# Antibody Fv design against the ferredoxin domain of phthalate dioxygenase reductase

The starting design was an antibody Fv that sat against the N-terminal strands of its target, the 2Fe-2S ferredoxin-type domain of Burkholderia cepacia phthalate dioxygenase reductase.

Target sequence: FTVRLSRSGTSFEIPANRSILEVLRDANVRVPSSCESGTCGSCKTALCSGEADHRDMVLRDDEKGTQIMVCVSRAKSAELVLDL

Starting design: VH: QVQLVESGGGVVRPGRSLRLSCAASGFTFSDYSMNWVRQAPGKGLEWVAYILHDGRLKYYRDSVKGRFTISRDDSKNTLYLQMNSLRTEDTAVYYCAREDKIRIRPGISEYVLGVWGLGTTVTVSS VL: DIVMTQSPLSLSVTPGEPASISCRSSQSLLAGTGLNLLDWYLQKPGHSPQLLIYLASNRYSGVPDRFSGSGSGTEYTLKISRVEAEDVGVYYCMQKFDWPLTFGQGTKLEIK

Predicted structure:
Amino acid sequence: FTVRLSRSGTSFEIPANRSILEVLRDANVRVPSSCESGTCGSCKTALCSGEADHRDMVLRDDEKGTQIMVCVSRAKSAELVLDL
Amino acid sequence: QVQLVESGGGVVRPGRSLRLSCAASGFTFSDYSMNWVRQAPGKGLEWVAYILHDGRLKYYRDSVKGRFTISRDDSKNTLYLQMNSLRTEDTAVYYCAREDKIRIRPGISEYVLGVWGLGTTVTVSS
Amino acid sequence: DIVMTQSPLSLSVTPGEPASISCRSSQSLLAGTGLNLLDWYLQKPGHSPQLLIYLASNRYSGVPDRFSGSGSGTEYTLKISRVEAEDVGVYYCMQKFDWPLTFGQGTKLEIK
Repeated sequence: FTVRLSRSGTSFEIPANRSILEVLRDANVRVPSSCESGTCGSCKTALCSGEADHRDMVLRDDEKGTQIMVCVSRAKSAELVLDL
Repeated sequence: QVQLVESGGGVVRPGRSLRLSCAASGFTFSDYSMNWVRQAPGKGLEWVAYILHDGRLKYYRDSVKGRFTISRDDSKNTLYLQMNSLRTEDTAVYYCAREDKIRIRPGISEYVLGVWGLGTTVTVSS
Repeated sequence: DIVMTQSPLSLSVTPGEPASISCRSSQSLLAGTGLNLLDWYLQKPGHSPQLLIYLASNRYSGVPDRFSGSGSGTEYTLKISRVEAEDVGVYYCMQKFDWPLTFGQGTKLEIK
């Protein structure tokens, strides 16, 4: 799937074997994270568009439409647009 | 043929409203994010507003925020700019521009304003 | 807002001679990816703008190779190796590093 950063406009392909966080960090995109297991909330990122495949243990149901844990979660849609 | 054609411009007094349209043809409109860019007489280009391809994300320049609304109707292949509370400084030619994706490297893409319309003229005068 | 400053604002060139246009930004346009988020546009008289150069140095499709772009960070240059009559118009740099998108003031190129 593809991740596009809404602030910079750049988009990245996320392969099946890599997390969103790993791809963004390899490209020197600053994303806060102190926990990569999806349990601490430090990789929570606003979701502007697309449908997430939530795999975290942190987000409330009322957050899942507008937030994603980029360290663990993936996409159900072909593209996600993040507020980065 | 990819084509963008603006319409809805005219001469109006300050405080009035206009709605601009941008008719798209020759491509799948719903796949593309869109922009409005304006140019005052004898002046340079000025970006006005942006809308994401699914309509869920919008940006505006500060001077039009709260007065202008960008929108799209994918069933009509049309981009809109609703301009309320018009001021003399809004006098310009208004262009719509399509955002095009360019692959830079494997796994990385960037976006440009690759297709521009012909422009429609808005004149706000007392 | 990122301020884009072009120089010169007007340029008169003999056909066949080179031209150079500078663009300076109020902050770096260099992204973490190593990409310079600056594009160049040309507006020919009576026409809509057209893209010339994207990401500082890449020629857009159909742009002659006499056009070249260079620069990084806060300083960028567009060069035309041999100016032709069809090159007349106003040249704009635009940053896409942050919202709002902003253009330089424009550089008008004329033939002597």

Residues are numbered sequentially along each chain. CDR-H3 ran alongside a target strand, with VH Gly107 and Ser109 pairing backbone to backbone with target Glu13 and Ser11. Target Arg4 was held by a salt bridge from VH Glu99, a hydrogen bond from VH Tyr50 and packing from VH Tyr111. CDR-H2 reached target Ser49, Glu79 and Val81, CDR-L1 met target Phe12 and Asn28, and VL Trp99 lay against the target loop at Ser6 and Arg7.

Every structure here, like every gain, loss or neutral result, was computed rather than measured. Each round started from the parent sequence, the best design up to that point.

Round 1. Leucine in place of VH Glu110 ranked better and entered the parent sequence. The glutamate had hydrogen-bonded to target Thr10 and packed against it, whereas leucine only grazed target Gly9. VL Thr33 also lost its packing with target Phe12. These contacts did not explain the gain, though removing a charge may have lowered the cost of shedding water at the interface.

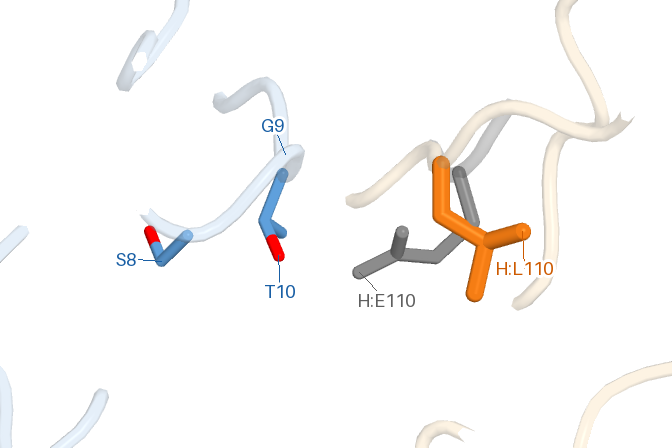
Leucine (new side chain, orange) in place of VH Glu110 (old, gray), with target Ser8, Gly9 and Thr10 (blue). Each close-up shows one of several predicted models, with close polar atoms joined by dashes; the description keeps to bonds found in a majority of the models.

Round 2. Glutamine in place of VH Asp54 was disfavored by the calculation and dropped. The aspartate's hydrogen bond to target Ser49 gave way to a faint contact, and new packing by VH Arg56 and Leu57 did not compensate. The shorter, charged side chain probably suited this loop serine better.

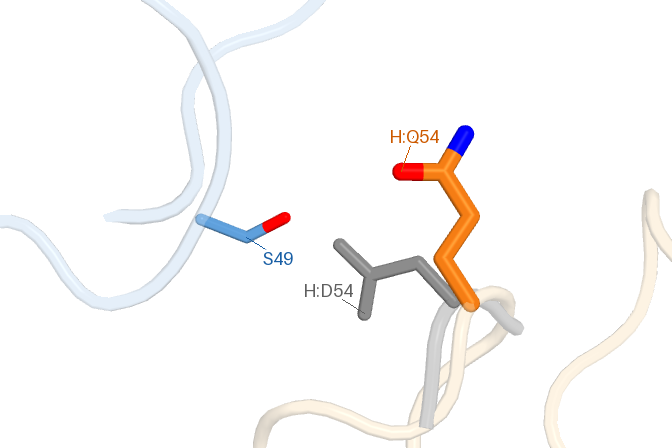
Glutamine in place of VH Asp54, beside target Ser49.

Round 3. With tyrosine in place of VL Leu37, predicted binding was about the same, and the parent sequence stood. Leucine had scarcely reached target Ser8, while tyrosine hydrogen-bonded to target Thr10, and VL Thr33 gained packing with target Ala27. The new bond may only have replaced one to water.

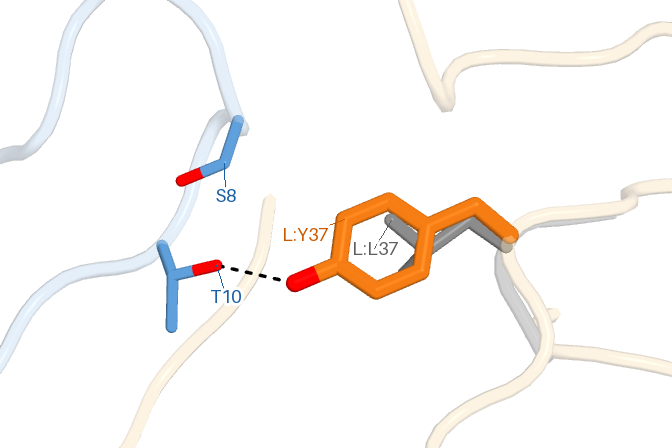
Tyrosine in place of VL Leu37, near target Ser8 and Thr10.

Round 4. Tyrosine in place of VH His53 had a positive predicted effect and was kept. Both residues hydrogen-bonded to target Glu79, but tyrosine also packed against it, and VL Thr33 regained target Phe12. The larger ring plausibly covered more of this strand residue while still offering it a donor.

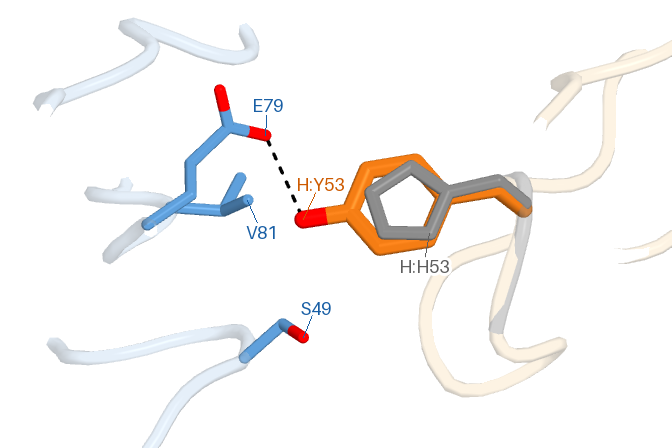
Tyrosine in place of VH His53, with target Ser49, Glu79 and Val81.

Round 5. Aspartate in place of VH Tyr53, tyrosine in place of VH Gly107 and glycine in place of VH Leu110 together ranked worse and were discarded. VH Asp53 put a negative charge beside target Glu79, and VH Leu52 lost its packing with target Val81. VH Gly110 lacked the contact that leucine had by then formed with target Thr10, while VH Tyr107 kept the backbone bond to target Glu13 and added packing. Charge repulsion was a plausible cause, but no mutation was isolated.

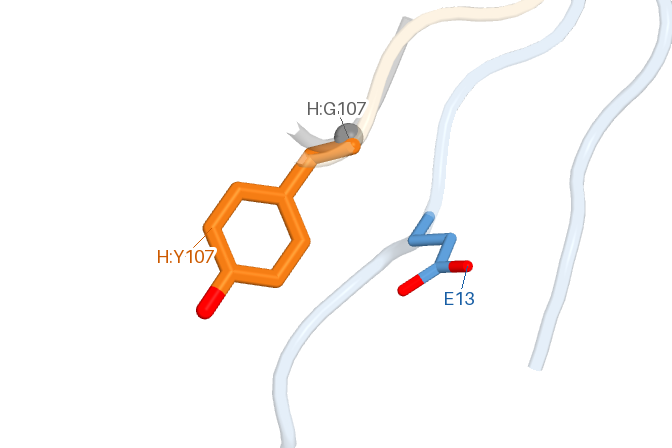
Tyrosine in place of VH Gly107, beside target Glu13.

Round 6. Serine in place of VH Tyr53 gave weaker predicted binding, so tyrosine stayed. Serine lost both the hydrogen bond and the packing with target Glu79 and found no lasting partner, presumably because it was too short. Gains elsewhere, including a salt bridge from VH Arg103 to target Glu13, did not make up the difference.

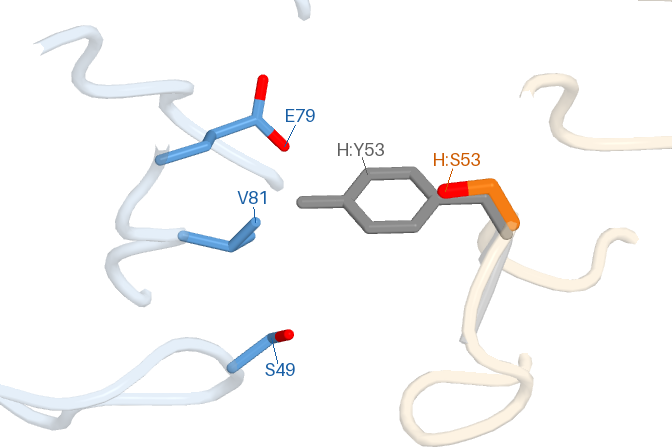
Serine in place of VH Tyr53, with target Ser49, Glu79 and Val81.

Round 7. Phenylalanine in place of VH Tyr50, glutamine in place of VH Asp54 and histidine in place of VH Arg56 had a negative predicted effect, and none was kept. Lacking a hydroxyl, VH Phe50 could not hydrogen-bond to target Arg4. VH Gln54 lost the bond to target Ser49, and VH His56 lost the arginine's marginal contacts. Glutamine had already been disfavored alone, so the cost of the other mutations remained uncertain.

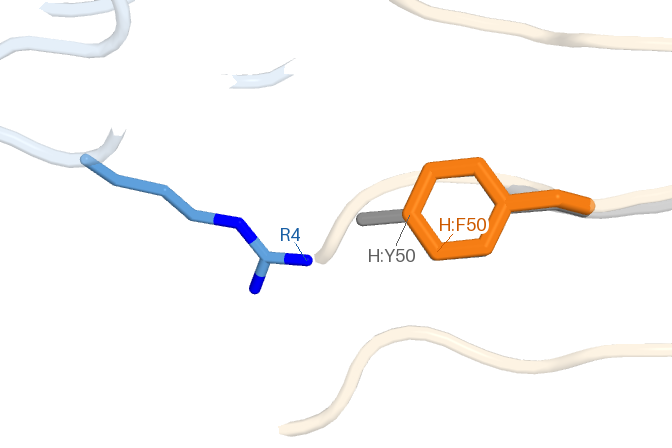
Phenylalanine in place of VH Tyr50, beside target Arg4.

Round 8. Arginine in place of VH Gly107, isoleucine in place of VL Thr33 and tyrosine in place of VL Leu37 ranked slightly better, and all joined the parent sequence. Arginine kept the backbone bond to target Glu13, added a salt bridge to it and lay against both it and target Pro15. Isoleucine extended the packing at target Phe12 to Ala27, a nonpolar patch suited to its side chain. Tyrosine bonded to target Thr10, which VH Leu110 no longer packed against. The small gain could not be assigned to any one mutation.

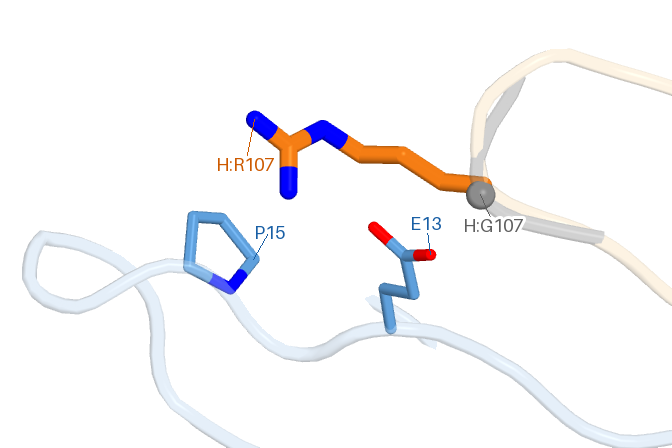
Arginine in place of VH Gly107, with target Glu13 and Pro15.

Round 9. Serine in place of VH Tyr111 made the Fv less likely to bind, by the model, and was rejected. The tyrosine had spread across target Arg4, Gly9 and Ser11 and hydrogen-bonded to Ser11. Serine bonded to Arg4 and the Gly9 backbone instead, and VH Lys101 came close to the similarly charged Arg4. The new bonds apparently could not replace the ring's broad packing.

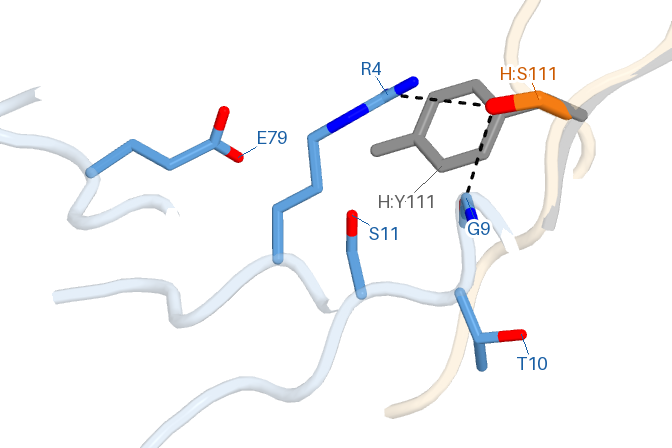
Serine in place of VH Tyr111, with target Arg4, Gly9 and Ser11.

Round 10. For serine in place of VL Gly32, the predicted effect was neutral, and glycine was retained. Glycine had bonded to target Asn28 through its own backbone, while serine bonded to the backbone of Asn28. This looked like an even trade, as did the packing gained by VH Leu57 at target Cys48 and lost by VH Arg107 at target Pro15.

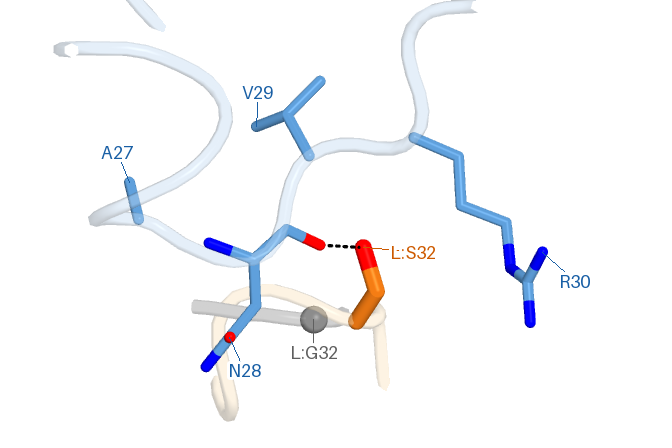
Serine in place of VL Gly32, near target Ala27, Asn28, Val29 and Arg30.

Round 11. Tyrosine in place of VH Glu99, glutamate in place of VH Tyr111 and leucine in place of VL Tyr37 ranked far worse and were not adopted. The salt bridge to target Arg4 passed to VH Glu111, while VH Tyr99 made no stable contact. The ring packing of VH Tyr111 disappeared, as did the bonds from VH Tyr50 to target Arg4 and from VL Tyr37 to target Thr10. A salt bridge alone seemed insufficient without the arrangement around it.

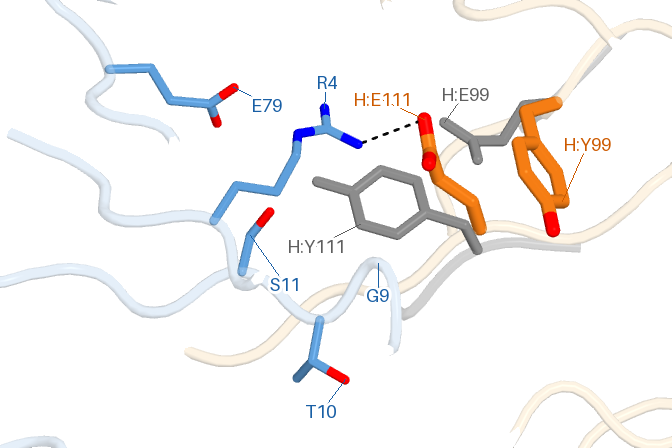
Glutamate in place of VH Tyr111 and tyrosine in place of VH Glu99, with target Arg4, Gly9 and Ser11.

Round 12. With valine in place of VL Trp99, predicted binding was much weaker, and the parent sequence was unchanged. Tryptophan had hydrogen-bonded to the backbone of target Ser6 and rested against Arg7. Valine still touched Arg7 and made a backbone bond to it, but lost the Ser6 bond, while VH Tyr53 shifted its packing from target Glu79 to Val81. A small branched side chain probably covered the arginine less well than a flat ring.

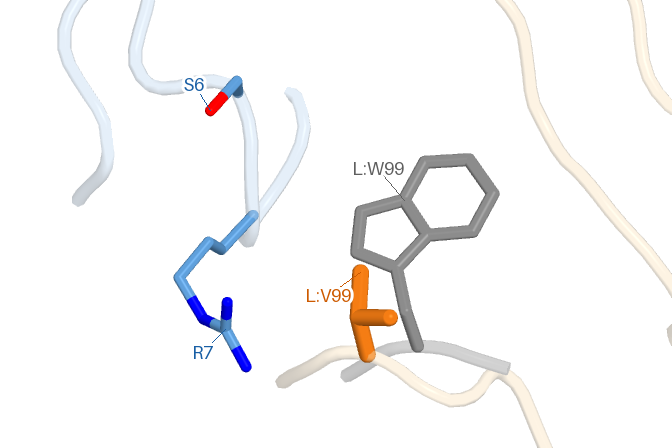
Valine in place of VL Trp99, beside target Ser6 and Arg7.

Round 13. Glycine in place of VH Arg107 ranked about the same, so arginine remained. The backbone bond to target Glu13 survived, but the salt bridge and the packing with Glu13 and Pro15 went, along with VH Tyr53's packing against target Glu79. The arginine side chain therefore appeared to add little, perhaps because water competed for its salt bridge.

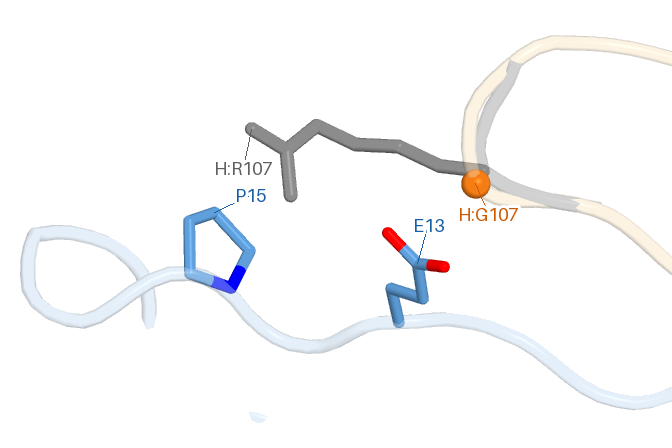
Glycine in place of VH Arg107, with target Glu13 and Pro15.

Round 14. Tyrosine in place of VL Trp99 was neither favored nor disfavored by the calculation and was not carried forward. It kept the packing against target Arg7 but lost the Ser6 bond, and VH Tyr53 again lost its packing with target Glu79. Valine had shared those losses, which suggested that an aromatic ring against Arg7 was the feature that mattered.

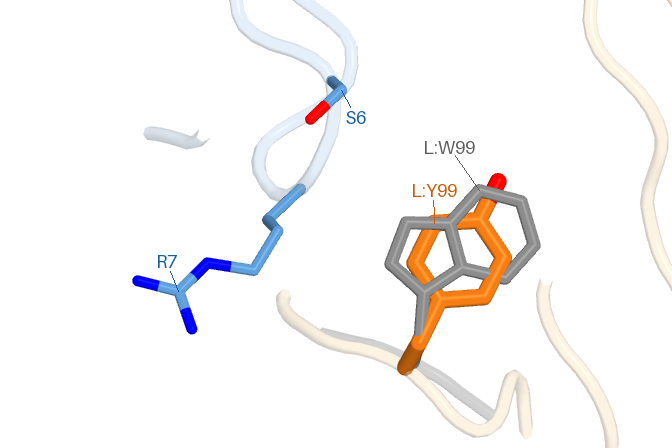
Tyrosine in place of VL Trp99, beside target Ser6 and Arg7.

Round 15. Glycine in place of VH Arg107, threonine in place of VL Ile33 and valine in place of VL Trp99 had a negative predicted effect and were set aside. Glycine kept only the backbone bond to target Glu13. Threonine held the packing with target Phe12 and Ala27 and added a backbone bond to Ala27, while valine made only a backbone bond to target Arg7. Rounds 12 and 13 pointed toward valine as the likely cause, though the contacts did not clearly explain why the drop was milder than with valine alone.

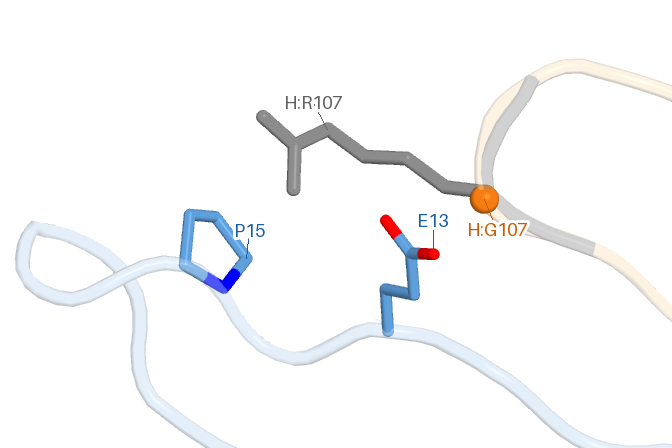
Glycine in place of VH Arg107, near target Glu13 and Pro15.

Round 16. Aspartate in place of VH Tyr53, isoleucine in place of VH Leu110 and aspartate in place of VH Tyr111 were strongly disfavored by the calculation and discarded. Both aspartates formed salt bridges with target Arg4, but VH Glu99 and Tyr50 lost their hold on it, and VH Tyr59 lost its bond to target Ser6. Like charges met where VH Asp53 neared target Glu79 and VH Lys101 neared target Arg4. Isoleucine packed against target Thr10. Taken together, the added acids seemed a poor exchange for the rings and the original network.

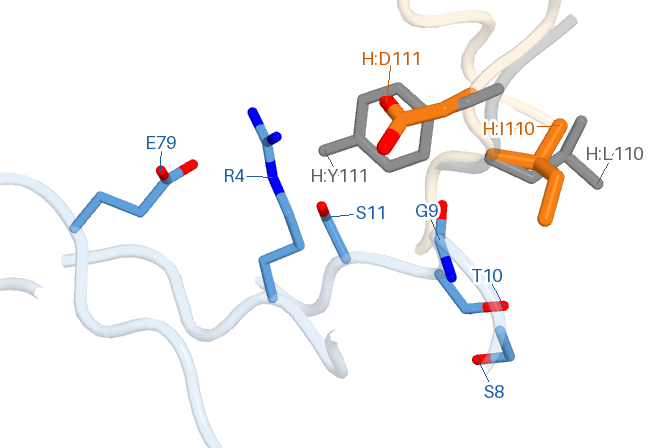
Aspartate in place of VH Tyr111 and isoleucine in place of VH Leu110, with target Arg4, Gly9, Thr10 and Ser11.

The best design was the parent sequence from round 8, carrying VH Tyr53, Arg107 and Leu110 and VL Ile33 and Tyr37. It ranked far better than the start, and its interface was predicted with confidence.

Final design: VH: QVQLVESGGGVVRPGRSLRLSCAASGFTFSDYSMNWVRQAPGKGLEWVAYILYDGRLKYYRDSVKGRFTISRDDSKNTLYLQMNSLRTEDTAVYYCAREDKIRIRPRISLYVLGVWGLGTTVTVSS VL: DIVMTQSPLSLSVTPGEPASISCRSSQSLLAGIGLNYLDWYLQKPGHSPQLLIYLASNRYSGVPDRFSGSGSGTEYTLKISRVEAEDVGVYYCMQKFDWPLTFGQGTKLEIK

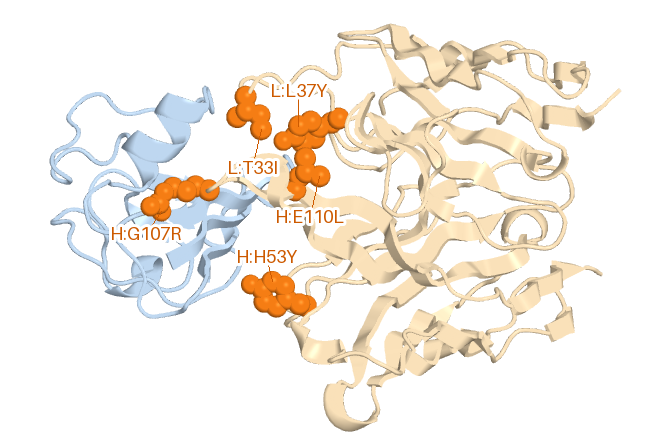
The final complex, with the target pale blue, the Fv pale orange and side chains that differ from the start as orange spheres.

Against this target, the predictions favored aromatic side chains at the main contact points: tyrosine at VH 111 across target Arg4, Gly9 and Ser11, tyrosine at VH 53 beside target Glu79, and tryptophan or tyrosine at VL 99 against target Arg7. They preferred aspartate to glutamine at VH 54, facing target Ser49, and leucine to glutamate at VH 110. Designs that kept VH Glu99 and Tyr50 on target Arg4 also ranked better, although those positions were changed only in combination. VH 107 paired with the target strand through its backbone and accepted glycine or arginine, while the single mutations at VL 32 and VL 37 made little difference. By the model, the changes to avoid were trading the key rings for small or acidic side chains and placing a negative charge beside target Glu79, even where new hydrogen bonds or salt bridges appeared.